The target is putative Immunity protein 63 from Marinoscillum.

Target sequence: MTIEEVQNEMRRMAQLIGAKSDQLPTVCRLQGGGRPNINISDDGLLSYEAYERGLQVFCYTFTDLEELMYHTFQHVVPAMASAHAMEMDPSGQDFHKHFLIKKIELMSRIKPEWGQRVEDEYNQAPY

Starting nanobody, numbered sequentially like the target: QVQLQESGGGLVQAGGSLRLSCAASGRTSNILSDGWFRQAPGKEREFVAAIHRIFNSTNYADSVKGRFTISRDNAKNTVYLQMNSLKPEDTAVYYCAAILRQGRRGHDLYWGQGTQVTVSS

Computed backbone of the complex, before any changes:
């Protein structure tokens, strides 16, 4: 798995939902400041990570590009969905429903099964 | 819990500028995005602008694009709305909002108390 392969797939998916480059993580270009970065180890392990002031804020690892992309867009899509949900329900009483519906719609544009996966995960969330 | 406090509102002539501030306190690490809304007398509250905490990506209502700028100071936990080229139709109470996770319901909105902006002709 090369840097270029990861970048191309992420950009292809981003175009399907209209996400801009500043709404995406970097790839093997850690910037710090909390901005997410995708890293590829020498043995091909993929990570989704962030650092702030030199300290690791989080790090999630993946062996499968599809799982990495799902996780990535579960971080990207909420920003787009939140703006939509704020516009659709300014009172805020049903914000959570509009937010969820829009997340499902955007993820479905990338892959229909990802929209279903988001909905299933919501319905199975623990108390 | 999170508390949001707006400031910077006031009376300004058309064509003028104002900068609104929204200070967040409490459990602010859970905030996903910050936003600004406004409500004019007799109208429904409407979206103005939003900024994502991780990516700093921004979104604006069409009515304010090119005139308003949302920004954030992470060190101060403060979100700003720079409002330029103000028009009488921008007159409204401006509300700060934050998106937080709320248990089973997932992410939802928290609101500030509002600050009045009045633009005279």
């Amino acid at each position: 798995m090369t840097i270029e392969e990861v970048q191309n797939e992420m950009r292809r998916m981003a175009q399907l939902i209209g996400a801009k480059s500043d709404q995406l993580p970097t790839v093997c270009r850690l910037q710090g400041g909390g901005r997410p970065n995708i890293n590829i180890s020498d043995d091909g392990l993929l990570s989704y990570e962030a650092y702030e002031r030199g300290l690791q804020v989080f790090c999630y690892t993946f062996t499968d590009l599809e799982e990495l992309m799902y996780h990535t867009f579960q971080h990207v899509v909420p920003a787009m969905a939140s703006a939509h949900a704020m516009e659709m329900d300014p009172s805020g009483q049903d914000f959570h429903k509009h937010f969820l519906i829009k997340k499902i719609e955007l993820m479905s544009r990338i892959k229909p099964e990802w929209g279903q996966r988001v909905e299933d995960e919501y319905n199975q969330a623990p108390y | 819990q999170v508390q949001l406090q707006e400031s910077g509102g006031g009376l300004v002539q058309a064509g003028g500028s104002l900068r609104l501030s929204c200070a967040a306190s409490g459990r602010t690490s859970n905030i996903l995005s910050d936003g600004w809304f406004r409500q004019a007398p007799g109208k429904e509250r409407e979206f103005v602008a939003a900024i994502h905490r991780i990516f700093n990506s921004t979104n604006y209502a069409d009515s304010v694009k090119g005139r308003f700028t949302i920004s954030r100071d992470n060190a101060k936990n403060t979100v700003y709305l720079q409002m330029n080229s103000l028009k009488p139709e921008d007159t409204a109470v401006y509300y700060c909002a934050a998106i937080l996770r709320q248990g089973r319901r997932g992410h939802d909105l928290y609101w500030g108390q509002g600050t009045q902006v009045t633009v005279s002709s």

All structures and binding effects described here are computed predictions, not measurements.

## Design 1

Problem. Would R105G+G106K be predicted to mature the starting nanobody's affinity?

Solution. No, predicted affinity erodes. In the binder's CDR3, Arg105 hydrogen-bonds to target His96, while Gly106 has no steady partner. The mutant cannot be placed reliably, and either mutation could be responsible. The starting nanobody remains the incumbent, the best design so far.

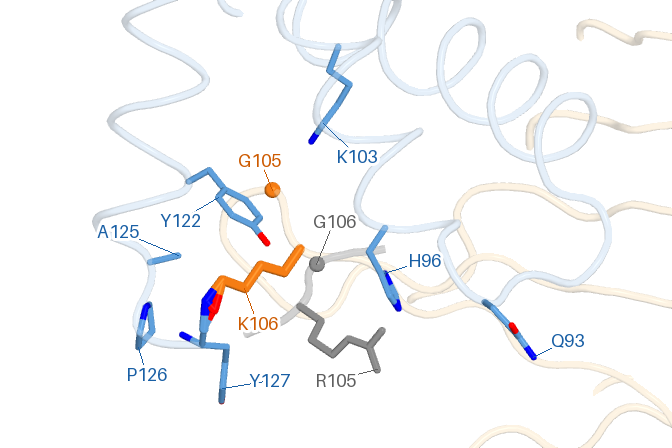
R105G+G106K near target His96, Tyr122 and Tyr127, with old side chains gray, new ones orange and target residues blue. Each close-up shows one of several predicted models, with close polar atoms joined by dashes; the text goes by what most predictions agree on, which may be fewer bonds.

## Design 2

Problem. Hypothetically, would S57N make the incumbent bind worse or better?

Solution. Much worse, by prediction. CDR2's Ser57 rests against target Gln23, and with asparagine no dependable binding mode emerges. The larger amide may not fit there.

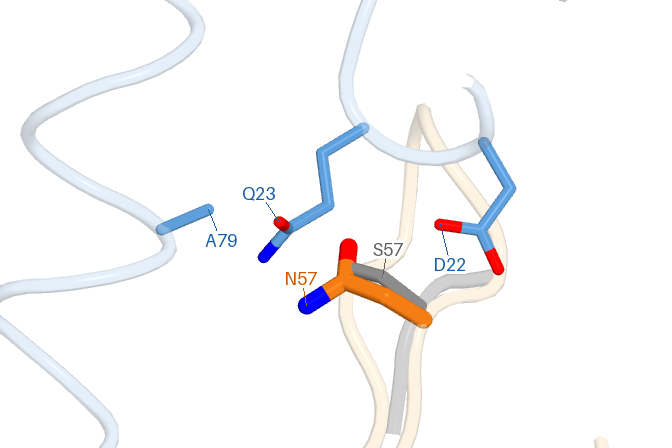
S57N beside target Asp22, Gln23 and Ala79.

## Design 3

Problem. Does L32R+D34T+R105I render the modelled binder less effective?

Solution. Yes, far less effective. CDR1's Leu32 lies against target Pro78 and Phe99, Asp34 has no stable contact, and Arg105 bonds to target His96. The mutant's placement is uncertain. Arginine's charge plausibly suits that nonpolar patch poorly, though its effect is not isolated.

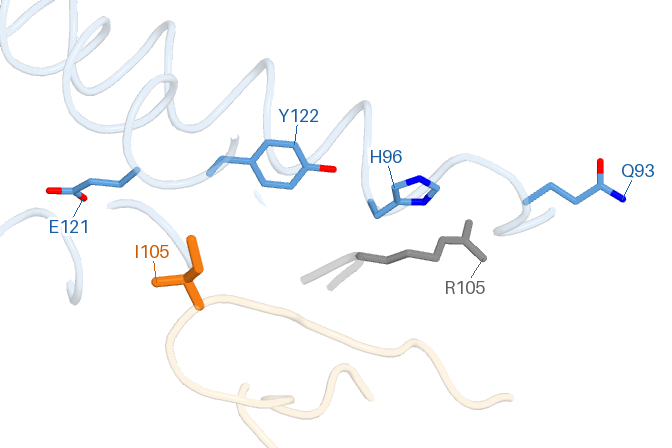
R105I, overlaid on the earlier design's pose, near target His96 and Tyr122.

## Design 4

Problem. Would H107Y count as affinity-maturing in the prediction?

Solution. No, predicted affinity falls. CDR3's His107 leans on target Phe99. Tyrosine keeps an aromatic ring, yet the complex becomes uncertain, perhaps because the longer side chain is harder to accommodate.

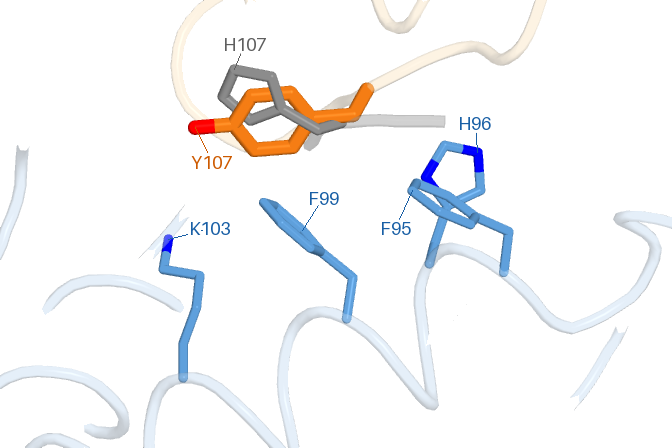
H107Y near target Phe95, His96 and Phe99.

## Design 5

Problem. Would D108R be expected to worsen binding or improve it?

Solution. It worsens predicted binding greatly. CDR3's Asp108 only grazes target Gly92, Phe95 and His96, and reversing its charge leaves no trustworthy pose. Such faint contacts do not explain the loss.

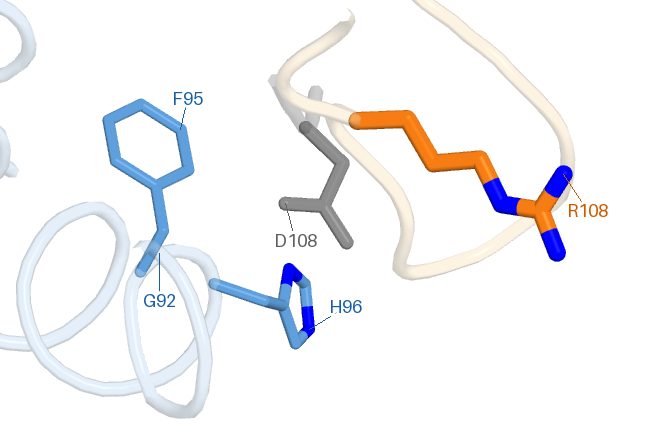
D108R near target Gly92, Phe95 and His96.

## Design 6

Problem. Is H52W+F55N+R104W predicted to make the binder less effective?

Solution. Yes, much less. In CDR2, His52 meets target Ala79, and Phe55 nestles among target Gln23, Leu24, Pro25, Pro36, His75 and Val76. CDR3's Arg104 hydrogen-bonds to target Tyr127. The mutant finds no convincing fit. Trading Phe55's ring for a small polar group is a likely cost, but the tryptophans may also contribute.

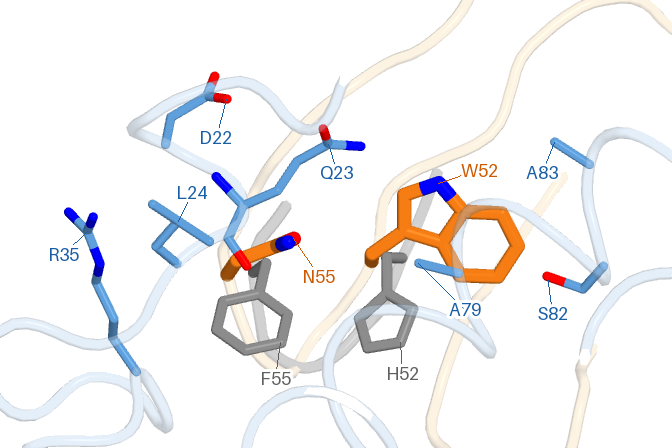
H52W+F55N near target Gln23, Leu24 and Ala79.

## Design 7

Problem. Would H52D+D108R+L109P be considered affinity-maturing?

Solution. Yes, predicted affinity matures, making this the new incumbent. Asp52 keeps the contact with target Ala79, and Arg108 merely brushes target Phe95. In CDR3, Leu109 touched target Met86 and Phe95, whereas Pro109 meets Gly92 and Phe95. Elsewhere, binder Ser33 gains a hydrogen bond to target Ser82, which binder Ile99 leaves, and binder Ile54 reaches target His75.

Proline may stiffen the loop helpfully, but no mutation earns individual credit. Since D108R alone fared badly, its companions either outweigh it or change its effect.

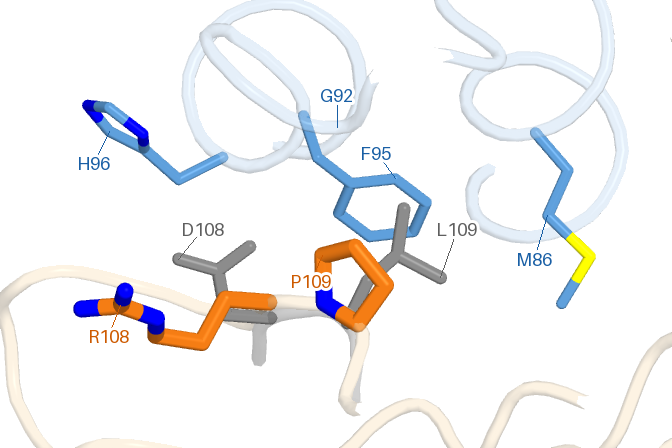
D108R+L109P near target Met86, Gly92 and Phe95.

## Design 8

Problem. Hypothetically, would A50R+P109N leave binding worse or better?

Solution. Far worse, as modelled. CDR2's Ala50 touches target Met86, and Pro109 sits against target Gly92 and Phe95. Both small nonpolar residues become polar, and no reliable arrangement is found. Crowding or a looser CDR3 could be the cause.

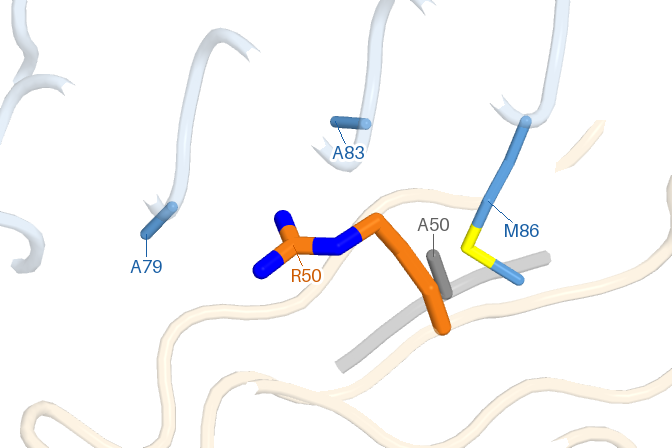
A50R near target Ala79, Ala83 and Met86.

## Design 9

Problem. Does D52F+H107N+P109Y lower the binder's expected effectiveness?

Solution. Yes, sharply. Large rings replace Asp52, by target Ala79, and Pro109, by target Gly92, while His107 gives up the ring facing target Phe99. The mutant's position is unresolved. As with H52W, bulk at position 52 is suspect but never tested alone.

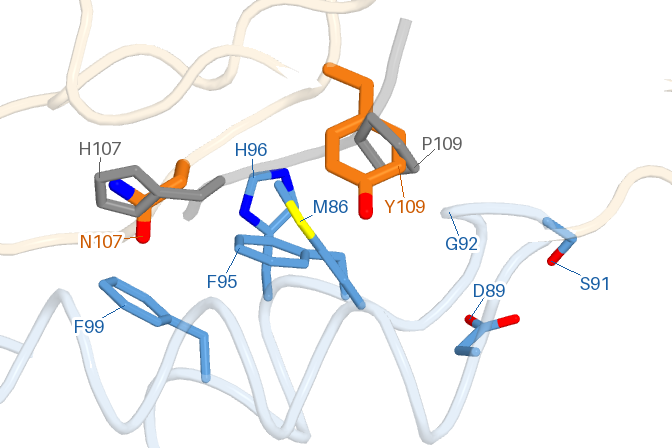
H107N+P109Y near target Gly92, Phe95 and Phe99.

## Design 10

Problem. Would G103P mature the computed affinity?

Solution. Yes, computed affinity rises, and this design becomes the incumbent. Glycine and proline at this CDR3 position both just skim target Tyr127, so contacts do not explain the gain. Proline restricts the backbone and may hold the loop in a suitable shape.

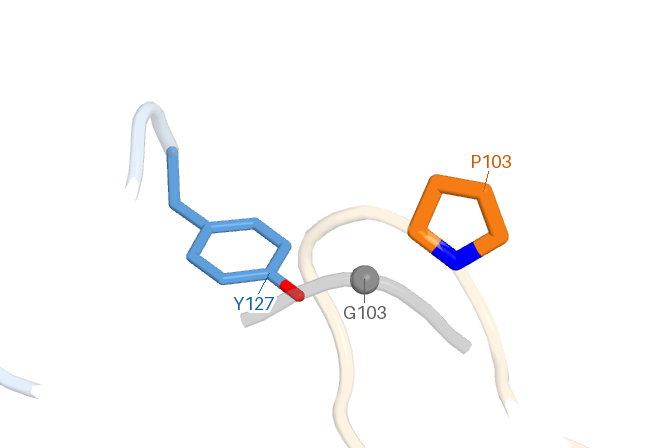
G103P beside target Tyr127.

## Design 11

Problem. Would G35R make predicted binding worse or better?

Solution. Much worse. CDR1's Gly35 hardly reaches target Met86, whereas Arg35 hydrogen-bonds to target Ser82 and touches Ala83. Binder Ile99 regains target Ser82, and Pro103 meets target Phe95 and Phe99.

However, binder Ser33 loses its bond to Ser82, binder Leu32 leaves target Phe99, and framework Phe37 leaves target Pro90. The long side chain seems to buy its contacts by displacing better ones.

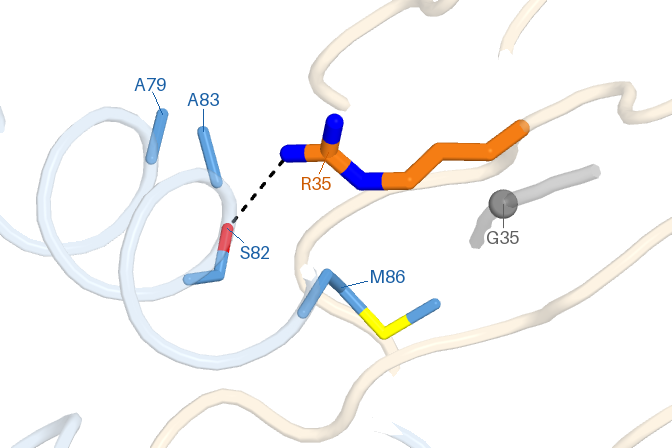
G35R near target Ser82, Ala83 and Met86.

## Design 12

Problem. Does S33L+S57T+R104K render the binder less effective in the model?

Solution. Yes, markedly so. Leucine cannot make Ser33's side-chain hydrogen bond to target Ser82. Threonine adds a branch where Ser57 meets target Asp22 and Gln23, and lysine removes Arg104's flat guanidinium group near target Tyr127. No clear binding geometry results, and the blame cannot be divided.

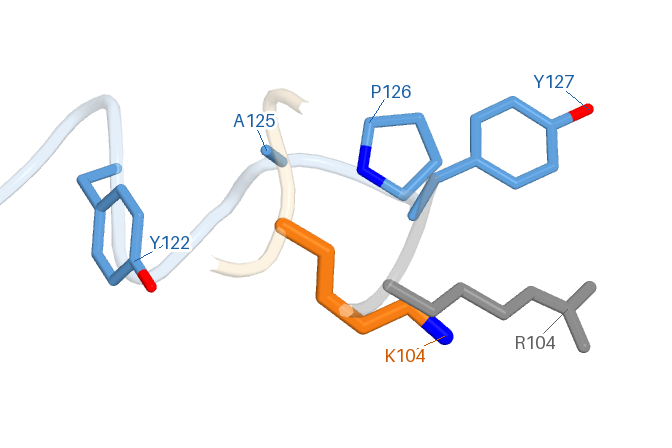
R104K near target Tyr122, Pro126 and Tyr127.

## Design 13

Problem. Would D52E+F55A+P103R be an affinity-maturing change?

Solution. No, predicted affinity erodes severely. Glu52 retains target Ala79 and adds a hydrogen bond to target Gln23. Arg103 grazes target Ala125 and Pro126 instead of Tyr127. Binder Arg105 bonds to target Tyr122's backbone, and binder Ile99 touches target Ser82.

Ala55, though, keeps only Gln23 from Phe55's pocket, and binder Ala50, Ser57 and Asn59 lose target Met86, Asp22 and Ala83, respectively. The new bonds probably cannot offset an emptied pocket and the loss of the favorable proline.

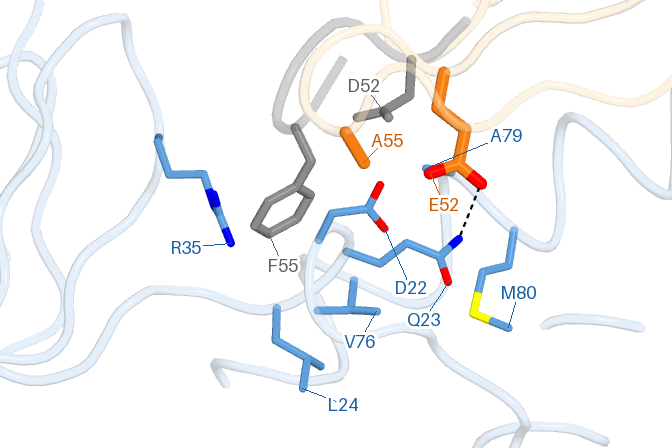
D52E+F55A near target Gln23, Leu24, Val76 and Ala79.

## Design 14

Problem. Hypothetically, would F55L+P103T+R104N worsen or improve binding?

Solution. Predicted binding is far worse, with no credible pose. Leucine is nonpolar but may underfill Phe55's pocket around target Pro25 and Val76. Pro103's rigidity and Arg104's long side chain by target Tyr127 also disappear, so the cause remains open.

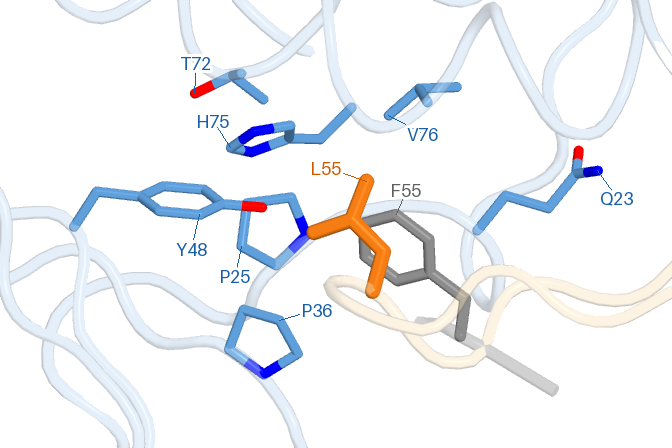
F55L among target Pro25, Pro36, His75 and Val76.

## Design 15

Problem. Is I54L+R105G expected to render the binder less effective?

Solution. No, more effective, and it becomes the incumbent. CDR2's Leu54 keeps isoleucine's contacts with target Pro36 and His75 and adds Phe58, although binder Phe55 loses His75. Arg105 by now only brushes target His96 and Tyr127, whereas Gly105 forms a backbone-to-backbone hydrogen bond with Tyr127.

Leucine's branching may fit the nonpolar surface better, and glycine may let the backbone approach. Neither is tested alone.

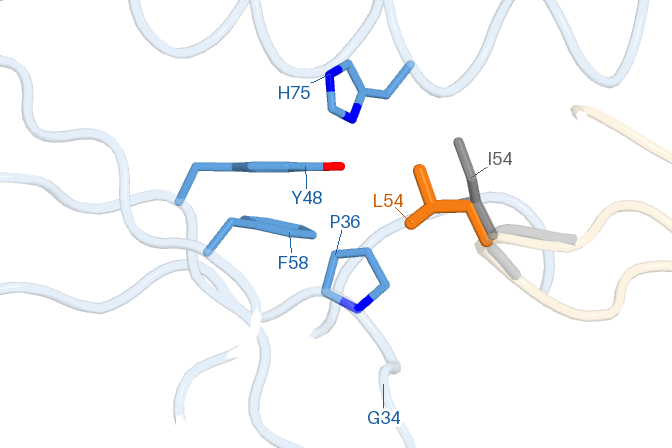
I54L near target Pro36, Phe58 and His75.

## Design 16

Problem. Would G106K mature the modelled affinity?

Solution. No, modelled affinity declines, and the incumbent stays. Gly106 scarcely meets target Tyr122. Lys106 reaches target His96, but binder Leu32 loses target Pro78. CDR3 may need glycine's flexibility here, which could also explain Design 1.

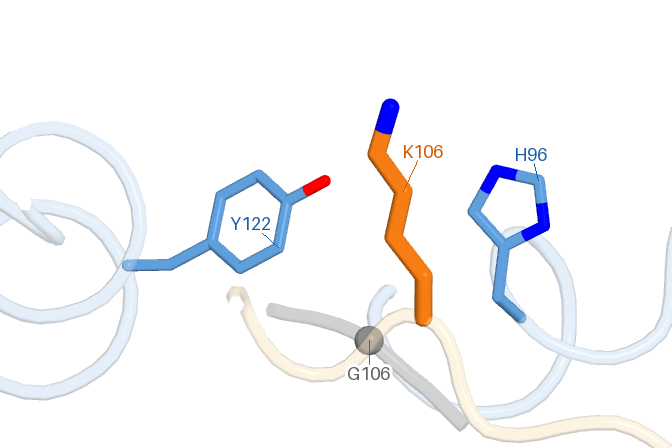
G106K near target His96 and Tyr122.

## The resulting binder

Design 15 is the best overall, carrying H52D+I54L+G103P+R105G+D108R+L109P. It is predicted to bind far better than the starting nanobody, and its interface is modelled with confidence.

Final sequence: QVQLQESGGGLVQAGGSLRLSCAASGRTSNILSDGWFRQAPGKEREFVAAIDRLFNSTNYADSVKGRFTISRDNAKNTVYLQMNSLKPEDTAVYYCAAILRQPRGGHRPYWGQGTQVTVSS

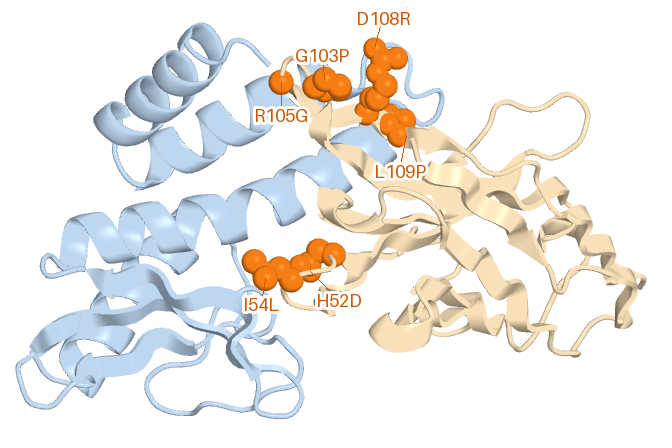
The final complex, with the target pale blue, the binder pale orange and side chains that differ from the start as orange spheres.

## What the target wants

The predictions favor nonpolar coverage of the target's helices and adjoining loops. In CDR2, that means Phe55 in the pocket around target Leu24, Pro25, Pro36 and Val76, with Leu54 reaching target Phe58. Binder Phe37, Phe47, Ala50 and Ile99 surround target Met86, Leu32 and His107 cover target Phe99, and Ile99 and Pro109 meet target Phe95.

The favored polar links join binder Ser33 to target Ser82, binder Gly105 to the backbone of target Tyr127, and framework Asn74 to target Glu52. CDR3 does best with proline at 103, glycine at 106 and Arg104 against Tyr127. The support for Asp52, Leu54, Gly105, Arg108 and Pro109 comes only from combinations.

The predictions argue against larger side chains at binder positions 35, 57, 106 and 107, and against D108R by itself. Less directly, they discourage shrinking Phe55 or adding bulk at 50 and 52. A new contact is no sign of progress if it displaces those already holding the interface together.